# Designing an antibody Fv against a Haladaptatus DUF7344 domain-containing protein

Target: MVQSESIRLDAVFNILSDGERRRVMNHLTNASDGTATLEELATLGNDSAGSEVRLRHIHLPRLDAAKLIEYDARTETIRYHDSPLLENILDCCLESDPAL

Starting Fv, numbered sequentially along each chain: VH: QVQLVQSGGEVKKPGASVKVSCKASGYTFLDFPISWVRQAPGQGLEWMGWILPVLGKTNYEQKFQGRVTMTTDTSTGTAYMELRSLTSDDTAVYYCAREVLPPPGRTGRHVMDVWGQGTTVTVSS VL: DIQLTQSPDSLAVSLGERATINCKSSQSLFDSKRQKNALAWYQQKPGQPPKLLIYWASSRASGVPDRFSGSGSGTDFTLTISSLQAEDVAVYYCQQSLGKEITFGGGTKVDIK

Backbone model:
Amino acid sequence: MVQSESIRLDAVFNILSDGERRRVMNHLTNASDGTATLEELATLGNDSAGSEVRLRHIHLPRLDAAKLIEYDARTETIRYHDSPLLENILDCCLESDPAL
Amino acid sequence: QVQLVQSGGEVKKPGASVKVSCKASGYTFLDFPISWVRQAPGQGLEWMGWILPVLGKTNYEQKFQGRVTMTTDTSTGTAYMELRSLTSDDTAVYYCAREVLPPPGRTGRHVMDVWGQGTTVTVSS
Amino acid sequence: DIQLTQSPDSLAVSLGERATINCKSSQSLFDSKRQKNALAWYQQKPGQPPKLLIYWASSRASGVPDRFSGSGSGTDFTLTISSLQAEDVAVYYCQQSLGKEITFGGGTKVDIK
């Protein structure tokens, strides 16, 4: 594995280390146009209000920095950027993840 | 442009092992599983298992559990399938294939969009 | 394991006529999260590896002619070639990926009558 591929893999594992981020990415990768609103993502779990705060201040900024999404704060819309690496890792681990 | 090129045909005696290689090019090898599928003469397709190169994770069909080992060399983009304790029932063409998660939603159930040319393994006494 | 049974085993069809191939699953192939059936169809011409034709039961893969269509849901699926061409002489396989293990149908050989 070359150094650049190791960095990509580390970034994916950092993203997937959090259950809420796994739930968000599972939702986005299954969305037919690869988009969702902040409201849609916040209601995926049991704590919509807390989830929205964590999405705005923690998860969406991290996903954006990892180049997995674009967030339009004006429309509160998230667009997924294709990552076959993330998709296959996530798919491989879905059966053992209770958050999904 | 995506291409899977397999090693040449082999003749083996019962009880031996065979290791078939599958060299991938034209895509990011690490990111996609490789399936192995065999086809006995005049017969249908039989799935043997897959390997996800990035994790080294394998999923073997129950029939082959204990006899098959799938590995990869990520530095060369090459997948390997080793089948042990061969019998004449293992005479077949062995294919590697890239698995993808087809739309919608960019995830889903795996299909095999690109196949290698096949490797003939003949097991005879 | 999910078993797939194809019928007929072989089929002879005149050029330009419709060919119909059936695939029956031992269990429903409906994926409720994706609202699609996890069934694919492959074409294998003599001396060649298989080629993906249809995924999600009815979606054509890139470069597959419009005369190929897939339909069905649950346990019963159909591949239709609306106007058989000479180059369509092949064996056709259905495949499921809903279970942990991938399985194929037994194949249907299509020839020109």
């Amino acid at each position: 594995m070359v150094q650049s591929e190791s960095i990509r893999l580390d970034a994916v594992f950092n993203i997937l280390s959090d259950g809420e981020r796994r739930r968000v990415m599972n939702h986005l990768t299954n969305a037919s146009d690869g988009t969702a609103t902040l409201e849609e993502l916040a209601t995926l779990g049991n704590d919509s209000a807390g989830s929205e705060v964590r999405l705005r201040h923690i998860h969406l900024p991290r996903l954006d920095a990892a180049k997995l999404i674009e967030y339009d704060a004006r429309t509160e819309t998230i667009r997924y950027h294709d990552s076959p690496l993330l998709e296959n890792i996530l798919d491989c681990c879905l059966e053992s993840d209770p958050a999904l | 442009q995506v291409q899977l090129v397999q090693s040449g045909g082999e003749v083996k005696k019962p009880g031996a092992s065979v290791k078939v290689s599958c060299k991938a090019s034209g895509y990011t090898f690490l990111d996609f599983p490789i399936s192995w599928v065999r086809q006995a003469p005049g017969q249908g397709l039989e799935w043997m298992g897959w390997i996800l190169p990035v994790l080294g994770k394998t999923n073997y069909e129950q029939k082959f559990q204990g006899r098959v080992t799938m590995t990869t060399d990520t530095s060369t983009g090459t997948a390997y399938m080793e089948l042990r304790s061969l019998t004449s029932d293992d005479t077949a063409v062995y294919y590697c294939a890239r698995e993808v998660l087809p739309p919608p939603g960019r995830t889903g159930r795996h299909v095999m969009d690109v196949w290698g040319q096949g490797t003939t393994v003949t097991v005879s006494s | 394991d999910i078993q797939l049974t194809q019928s007929p085993d072989s089929l002879a069809v005149s050029l330009g006529e419709r060919a119909t191939i059936n695939c029956k699953s031992s269990q429903s192939l409906f994926d409720s999260k994706r609202q699609k059936n996890a069934l694919a169809w492959y074409q294998q011409k003599p001396g060649q590896p298989p080629k993906l034709l249809i995924y999600w039961a009815s979606s054509r893969a890139s470069g597959v002619p419009d005369r190929f269509s897939g339909s069905g849901s649950g346990t019963d699926f159909t591949l239709t070639i609306s106007s058989l061409q000479a180059e369509d002489v092949a064996v056709y396989y259905c495949q499921q990926s809903l279970g942990k293990e991938i399985t194929f149908g037994g194949g249907t050989k299509v020839d020109i009558k």

All structures and binding effects here come from modeling and have not been tested experimentally.

## The heavy loops around target R8 and N88

What do heavy L30->D, D31->R, P33->R and T107->G do to the starting design?

Prediction: The design is expected to be a weaker binder. Heavy R31 and R33 form salt bridges with target E5 and D91, but the pose shifts, and heavy 31 loses its bridge to target R8, while heavy 30 stops packing on target E5. The new charge pairs apparently cannot compensate, and the starting design remains the parent.

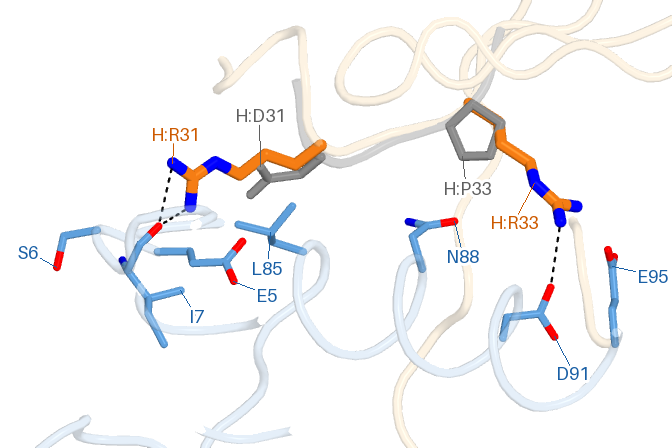
Heavy D31->R and P33->R near target E5, N88 and D91, with old side chains gray, new ones orange and target residues blue. Dashes in these pictures mark polar contacts in a single prediction; a bond that most other predictions lack is treated as absent in the text.

How do heavy L52->E, P104->G, G105->E and R106->N fare?

Prediction: A much weaker binder is expected, with no reliable docking position. In the parent, heavy L52 rests on target N88, heavy G105 and R106 make backbone hydrogen bonds to target N30 and T29, and heavy R106 pairs with target D82. Asparagine cannot supply that charge.

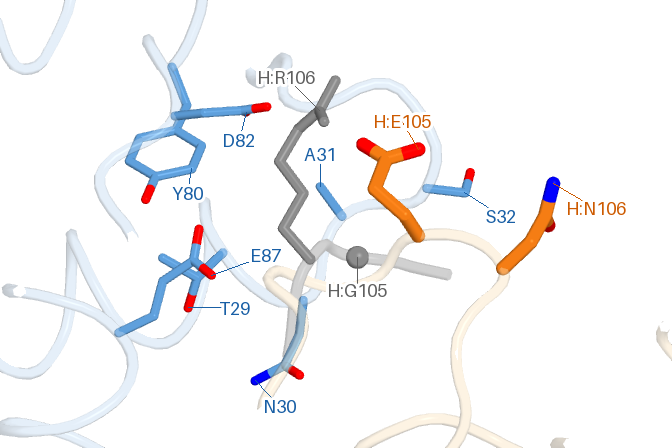
Heavy R106->N and G105->E, overlaid on the parent's pose, near target T29, N30 and D82.

What about heavy D31->E, L52->G and R106->L?

Prediction: This design is expected to be a much weaker binder, and its placement is uncertain. Glycine removes the side chain that meets target N88, and leucine cannot form a salt bridge with target D82. Either could matter.

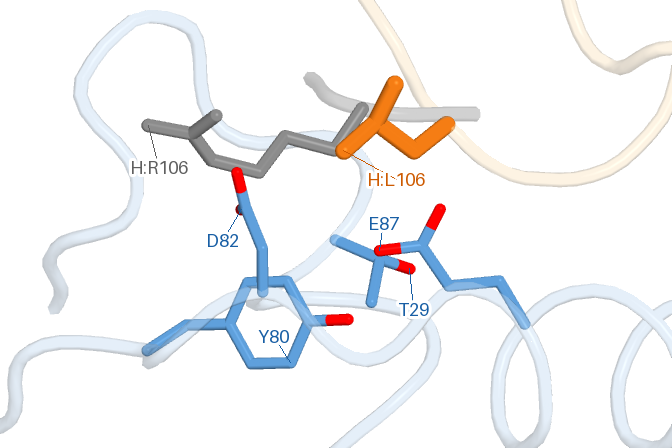
Heavy R106->L near target T29, D82 and E87.

What follows from heavy T28->E, L30->I, L101->T and P104->H?

Prediction: The result is expected to be a stronger binder and becomes the parent. Heavy 28, which only grazed target R8, now forms a salt bridge with it, despite the like charge of target E5 nearby. Heavy I30 keeps the packing on target E5, while heavy T101 and H104 touch less than their predecessors. The added bridge is a plausible, unisolated cause.

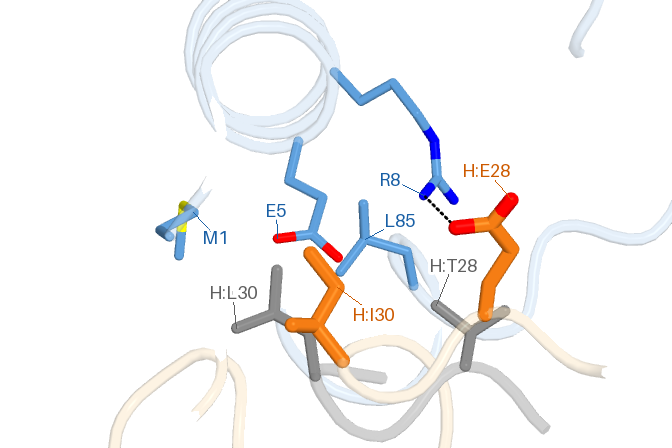
Heavy L30->I and T28->E near target E5, R8 and L85.

## CDR-H3 and its neighboring loops

Where do heavy L52->I, R106->A and G108->D lead?

Prediction: They are expected to give a much weaker binder, without a dependable pose. Alanine lacks the reach that lets the parent's heavy R106 lie against target T29 and E87. Isoleucine also reshapes heavy 52, and aspartate adds charge where heavy G108 had no stable contact.

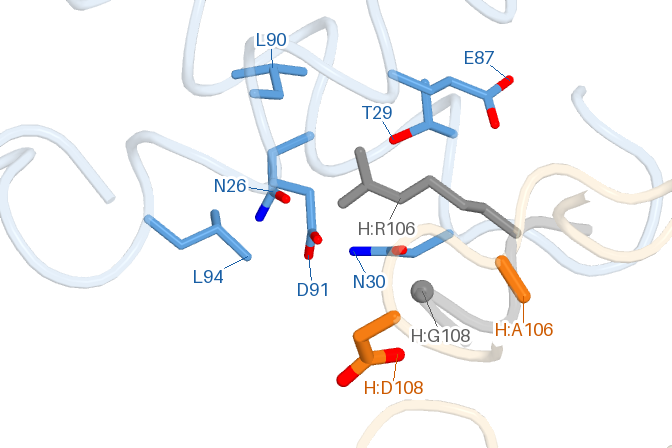
Heavy R106->A and G108->D near target T29, E87 and D91.

What happens with heavy E28->L, D31->S and G105->R, plus light K33->N?

Prediction: The design is expected to be a much weaker binder. Heavy L28 and S31 pack on target E5 and L85, but both salt bridges to target R8 vanish. That arginine appears to prefer acidic partners.

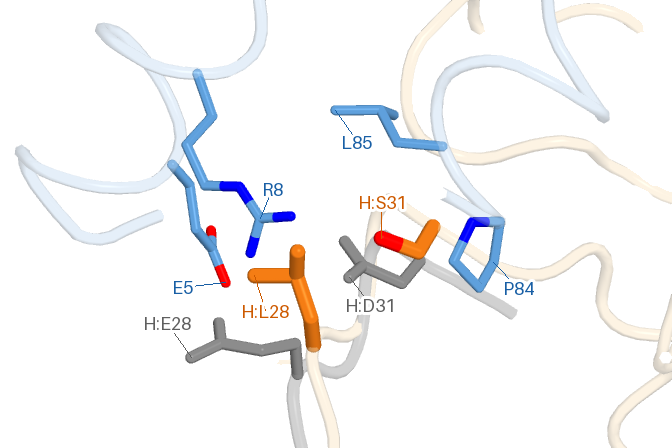
Heavy D31->S and E28->L near target E5, R8 and L85.

How does the parent respond to heavy L55->V, R106->I and G108->Q?

Prediction: Expect a much weaker binder. Heavy 55 trades packing on target C92 for a glancing touch on target I89, and heavy I106 and Q108 find no lasting partner. A new hydrogen bond from heavy R109 to target N88 seems insufficient to offset this.

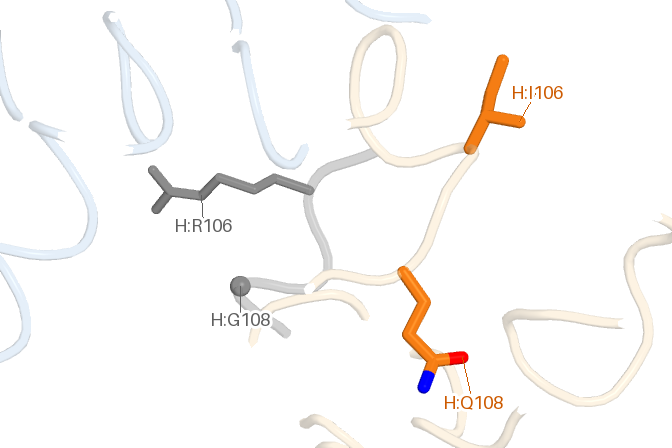
Heavy R106->I and G108->Q, with the parent overlaid on the new pose and no target residue close enough to show.

What comes of heavy D31->N, L52->F, H104->P and G105->F?

Prediction: This combination is expected to be a weaker binder. The phenylalanines add packing, heavy F52 on target D91 and C92 and heavy F105 on target N30 and S32. However, the pose moves and both heavy 28 and 31 lose their bridges to target R8, which may outweigh the added surface.

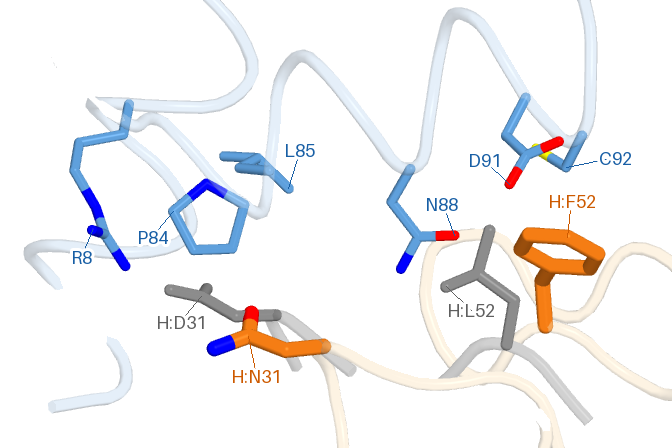
Heavy D31->N and L52->F near target R8, N88 and C92.

## Around target L85 and N30

What is the effect of heavy V54->A and E99->Q with light R34->K?

Prediction: A stronger binder is expected, and it becomes the parent. Heavy A54 only brushes target L9 and L85, where valine packed, but heavy L55 gains target F13 and I89, and heavy R106 gains target D91. The smaller residue may let its neighbor settle in. Light 34 swaps a hydrogen bond to target N30 for packing, and heavy Q99 has no stable contact.

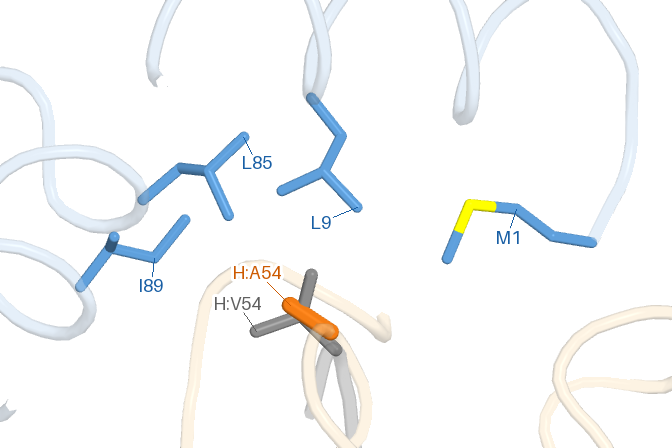
Heavy V54->A near target L9, L85 and I89.

How do heavy D31->E, F32->L and G105->E perform alongside light K34->P?

Prediction: The design is expected to be a much weaker binder. Heavy E31 keeps aspartate's contacts, but heavy L32 scarcely reaches target P84, where the aromatic ring packed, and light P34 leaves target N30. Hydrogen bonds to the backbone of target M1 and S32 also disappear.

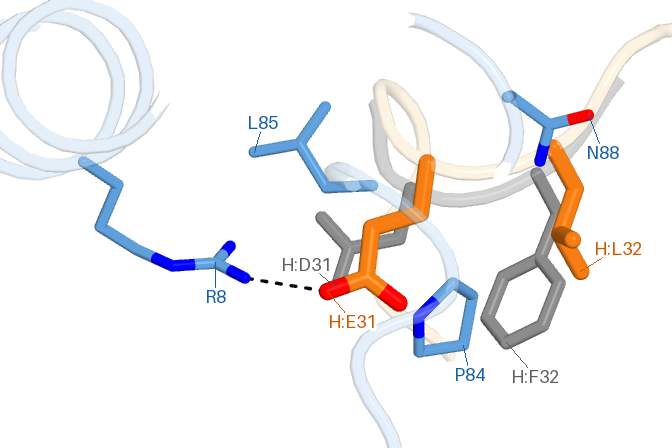
Heavy D31->E and F32->L near target R8, P84 and N88.

What if the changes are heavy I30->V, P33->L, T101->S and G105->D?

Prediction: A much weaker binder is expected, and no trustworthy pose emerges. In the parent, heavy I30 packs on target E5 and L85, and heavy P33 on target N88. Replacing proline and glycine may alter loop shapes, though no new contacts are available to confirm this.

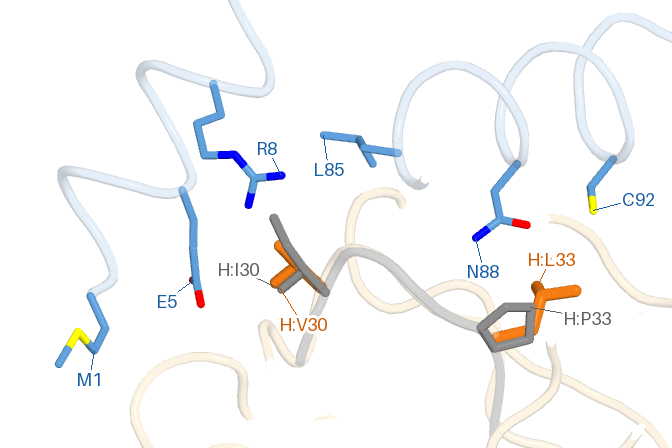
Heavy I30->V and P33->L near target E5, L85 and N88.

What do heavy F32->Y, L55->A and R106->N bring?

Prediction: They are expected to make a weaker binder. Heavy Y32 still rests on target P84, but heavy A55 is too short to retain leucine's packing on target F13, I89 and C92. Heavy N106 holds target T29 while losing arginine's bridge to target D91.

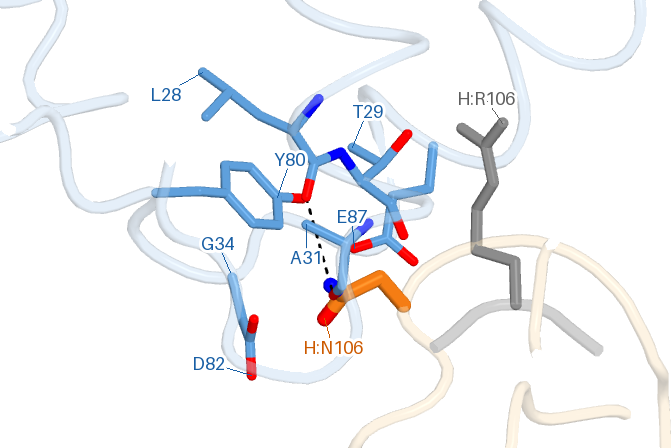
Heavy R106->N near target T29 and E87, with the parent overlaid on the new pose.

How does a design with heavy D31->E, G105->R and R106->K compare?

Prediction: It is expected to be a much weaker binder. Heavy E31 preserves the bridge to target R8, and heavy R105 merely skims the surface. Heavy K106 loses arginine's contacts with target N26, T29, E87 and D91, suggesting that positive charge alone cannot replace its branched hydrogen-bonding group.

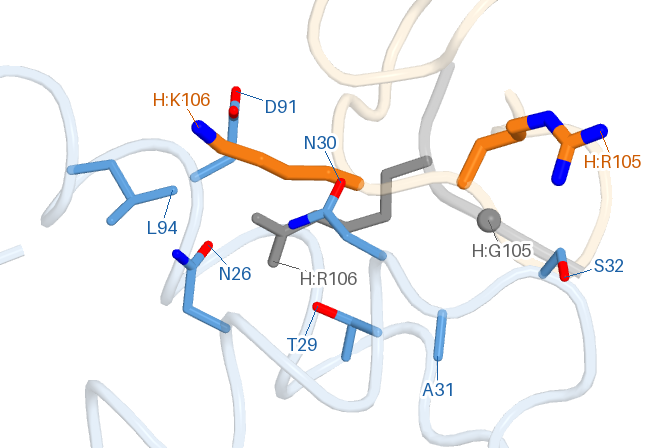
Heavy R106->K and G105->R near target N26, T29 and D91.

## Around target F13, C92 and M1

What results from heavy L55->V, P102->A and M112->W with light A61->E?

Prediction: The design is expected to be a stronger binder and takes over as parent. Heavy V55 keeps target F13 but releases I89 and C92, which heavy L52 and W50 pick up in a shifted pose. Heavy I30 also reaches target M1. The other changed residues make no stable contact, so any contribution is probably indirect. Heavy L55->V also appeared in a much weaker design, so context seems to matter.

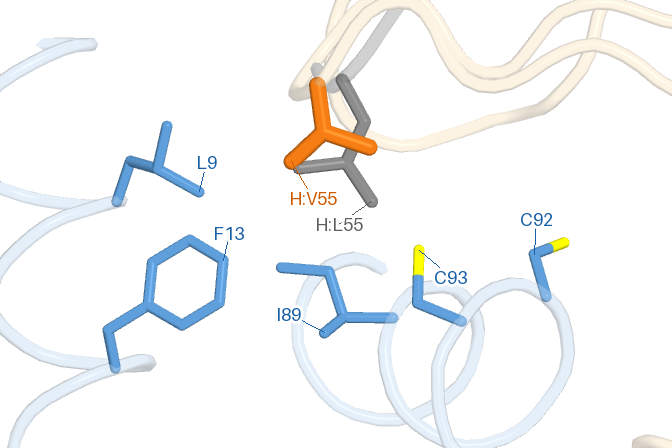
Heavy L55->V near target F13, I89 and C92.

What about heavy F32->S, V55->L, A102->D and R106->I?

Prediction: Expect a much weaker binder. Heavy L55 regains target I89 and C92, but heavy S32 gives up target P84, and heavy I106 loses even arginine's faint contacts. The pose shifts, taking heavy I30 off target M1 and heavy W50 off target C92.

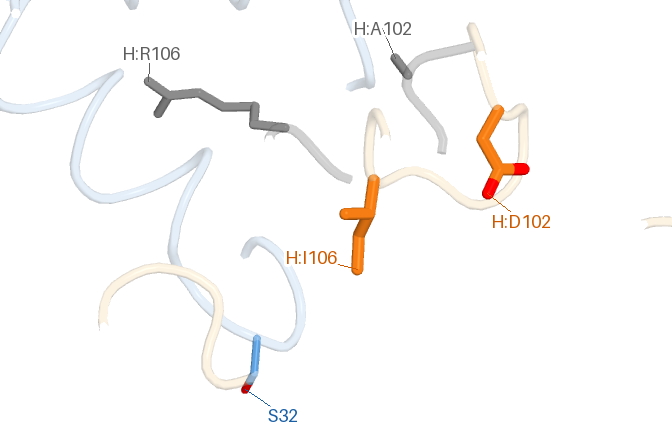
Heavy R106->I and A102->D near target S32, with the parent overlaid on the new pose.

How do heavy E28->D, W50->M and Q99->Y turn out?

Prediction: This design is expected to be a weaker binder. Heavy D28 seems too short to sustain the bridge to target R8. Heavy M50 loses tryptophan's packing on target C92, and heavy Y99 loses the hydrogen bond that the parent's glutamine makes to target N88.

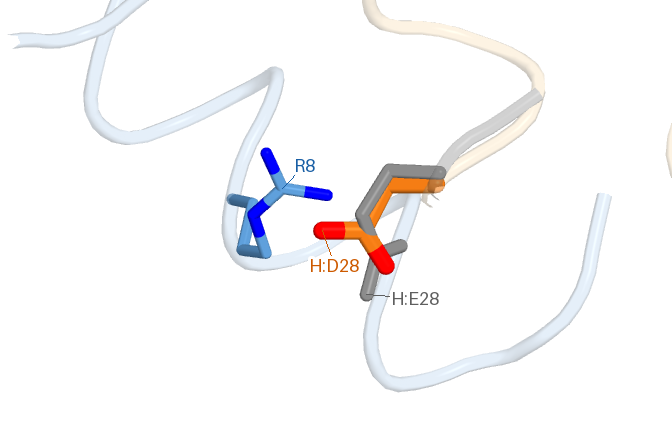
Heavy E28->D beside target R8.

What happens with heavy I30->V, D31->L and F32->Y, plus light K34->R?

Prediction: A much weaker binder is expected. Heavy V30 keeps target E5 but loses M1 and L85, and neutral heavy L31 cannot pair with target R8. Heavy Y32 stays on target P84. Light R34 gains a bridge to target D91, apparently too little in return.

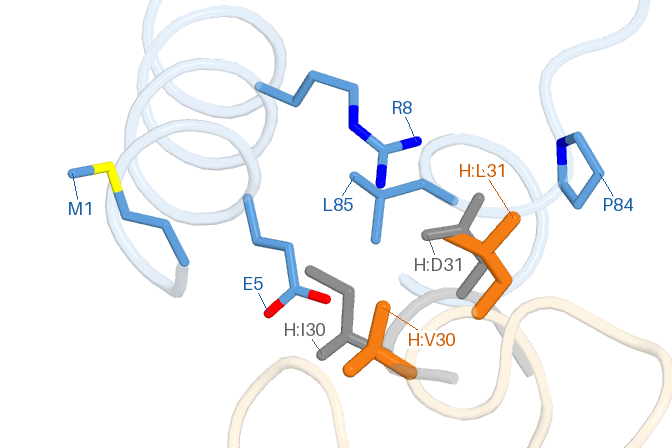
Heavy D31->L and I30->V near target M1, R8 and L85.

## The whole interface

The best design is expected to be a much stronger binder than the start, with a confidently modeled interface. It carries heavy T28->E, L30->I, V54->A, L55->V, E99->Q, L101->T, P102->A, P104->H and M112->W, plus light R34->K and A61->E.

Its sequence: VH: QVQLVQSGGEVKKPGASVKVSCKASGYEFIDFPISWVRQAPGQGLEWMGWILPAVGKTNYEQKFQGRVTMTTDTSTGTAYMELRSLTSDDTAVYYCARQVTAPHGRTGRHVWDVWGQGTTVTVSS VL: DIQLTQSPDSLAVSLGERATINCKSSQSLFDSKKQKNALAWYQQKPGQPPKLLIYWASSRESGVPDRFSGSGSGTDFTLTISSLQAEDVAVYYCQQSLGKEITFGGGTKVDIK

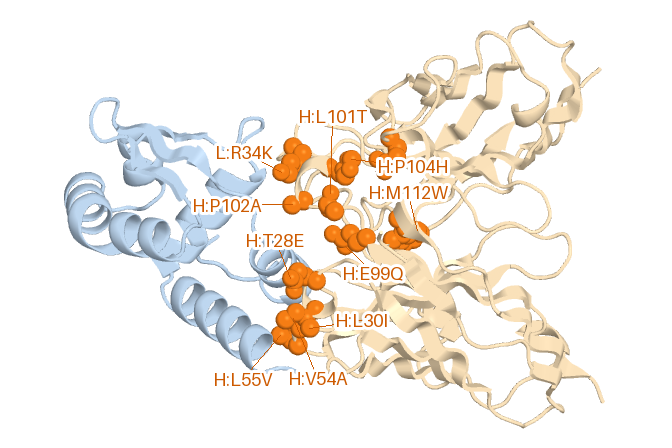
The final complex, with the target pale blue, the binder pale orange and side chains differing from the start as orange spheres.

Every design combines changes, so each position's role is an inference. The predictions favor acidic partners for target R8: glutamate at heavy 28 and aspartate at heavy 31. They favor hydrophobic packing from heavy I30 on target M1 and L85, heavy F32 on target P84, and heavy W50, L52 and V55 across target F13, I89 and C92. Target N88 is held by heavy P33, the backbone of heavy D31 and the amide of heavy Q99, while light K34 meets target T29 and N30.

The predictions argue against replacing heavy D31, F32, P33, L52, G105 or R106, since every design that does so is expected to be a weaker binder, although the final contacts do not explain the last two. They also disfavor trading the bridges to target R8 for extra packing or charge pairs elsewhere.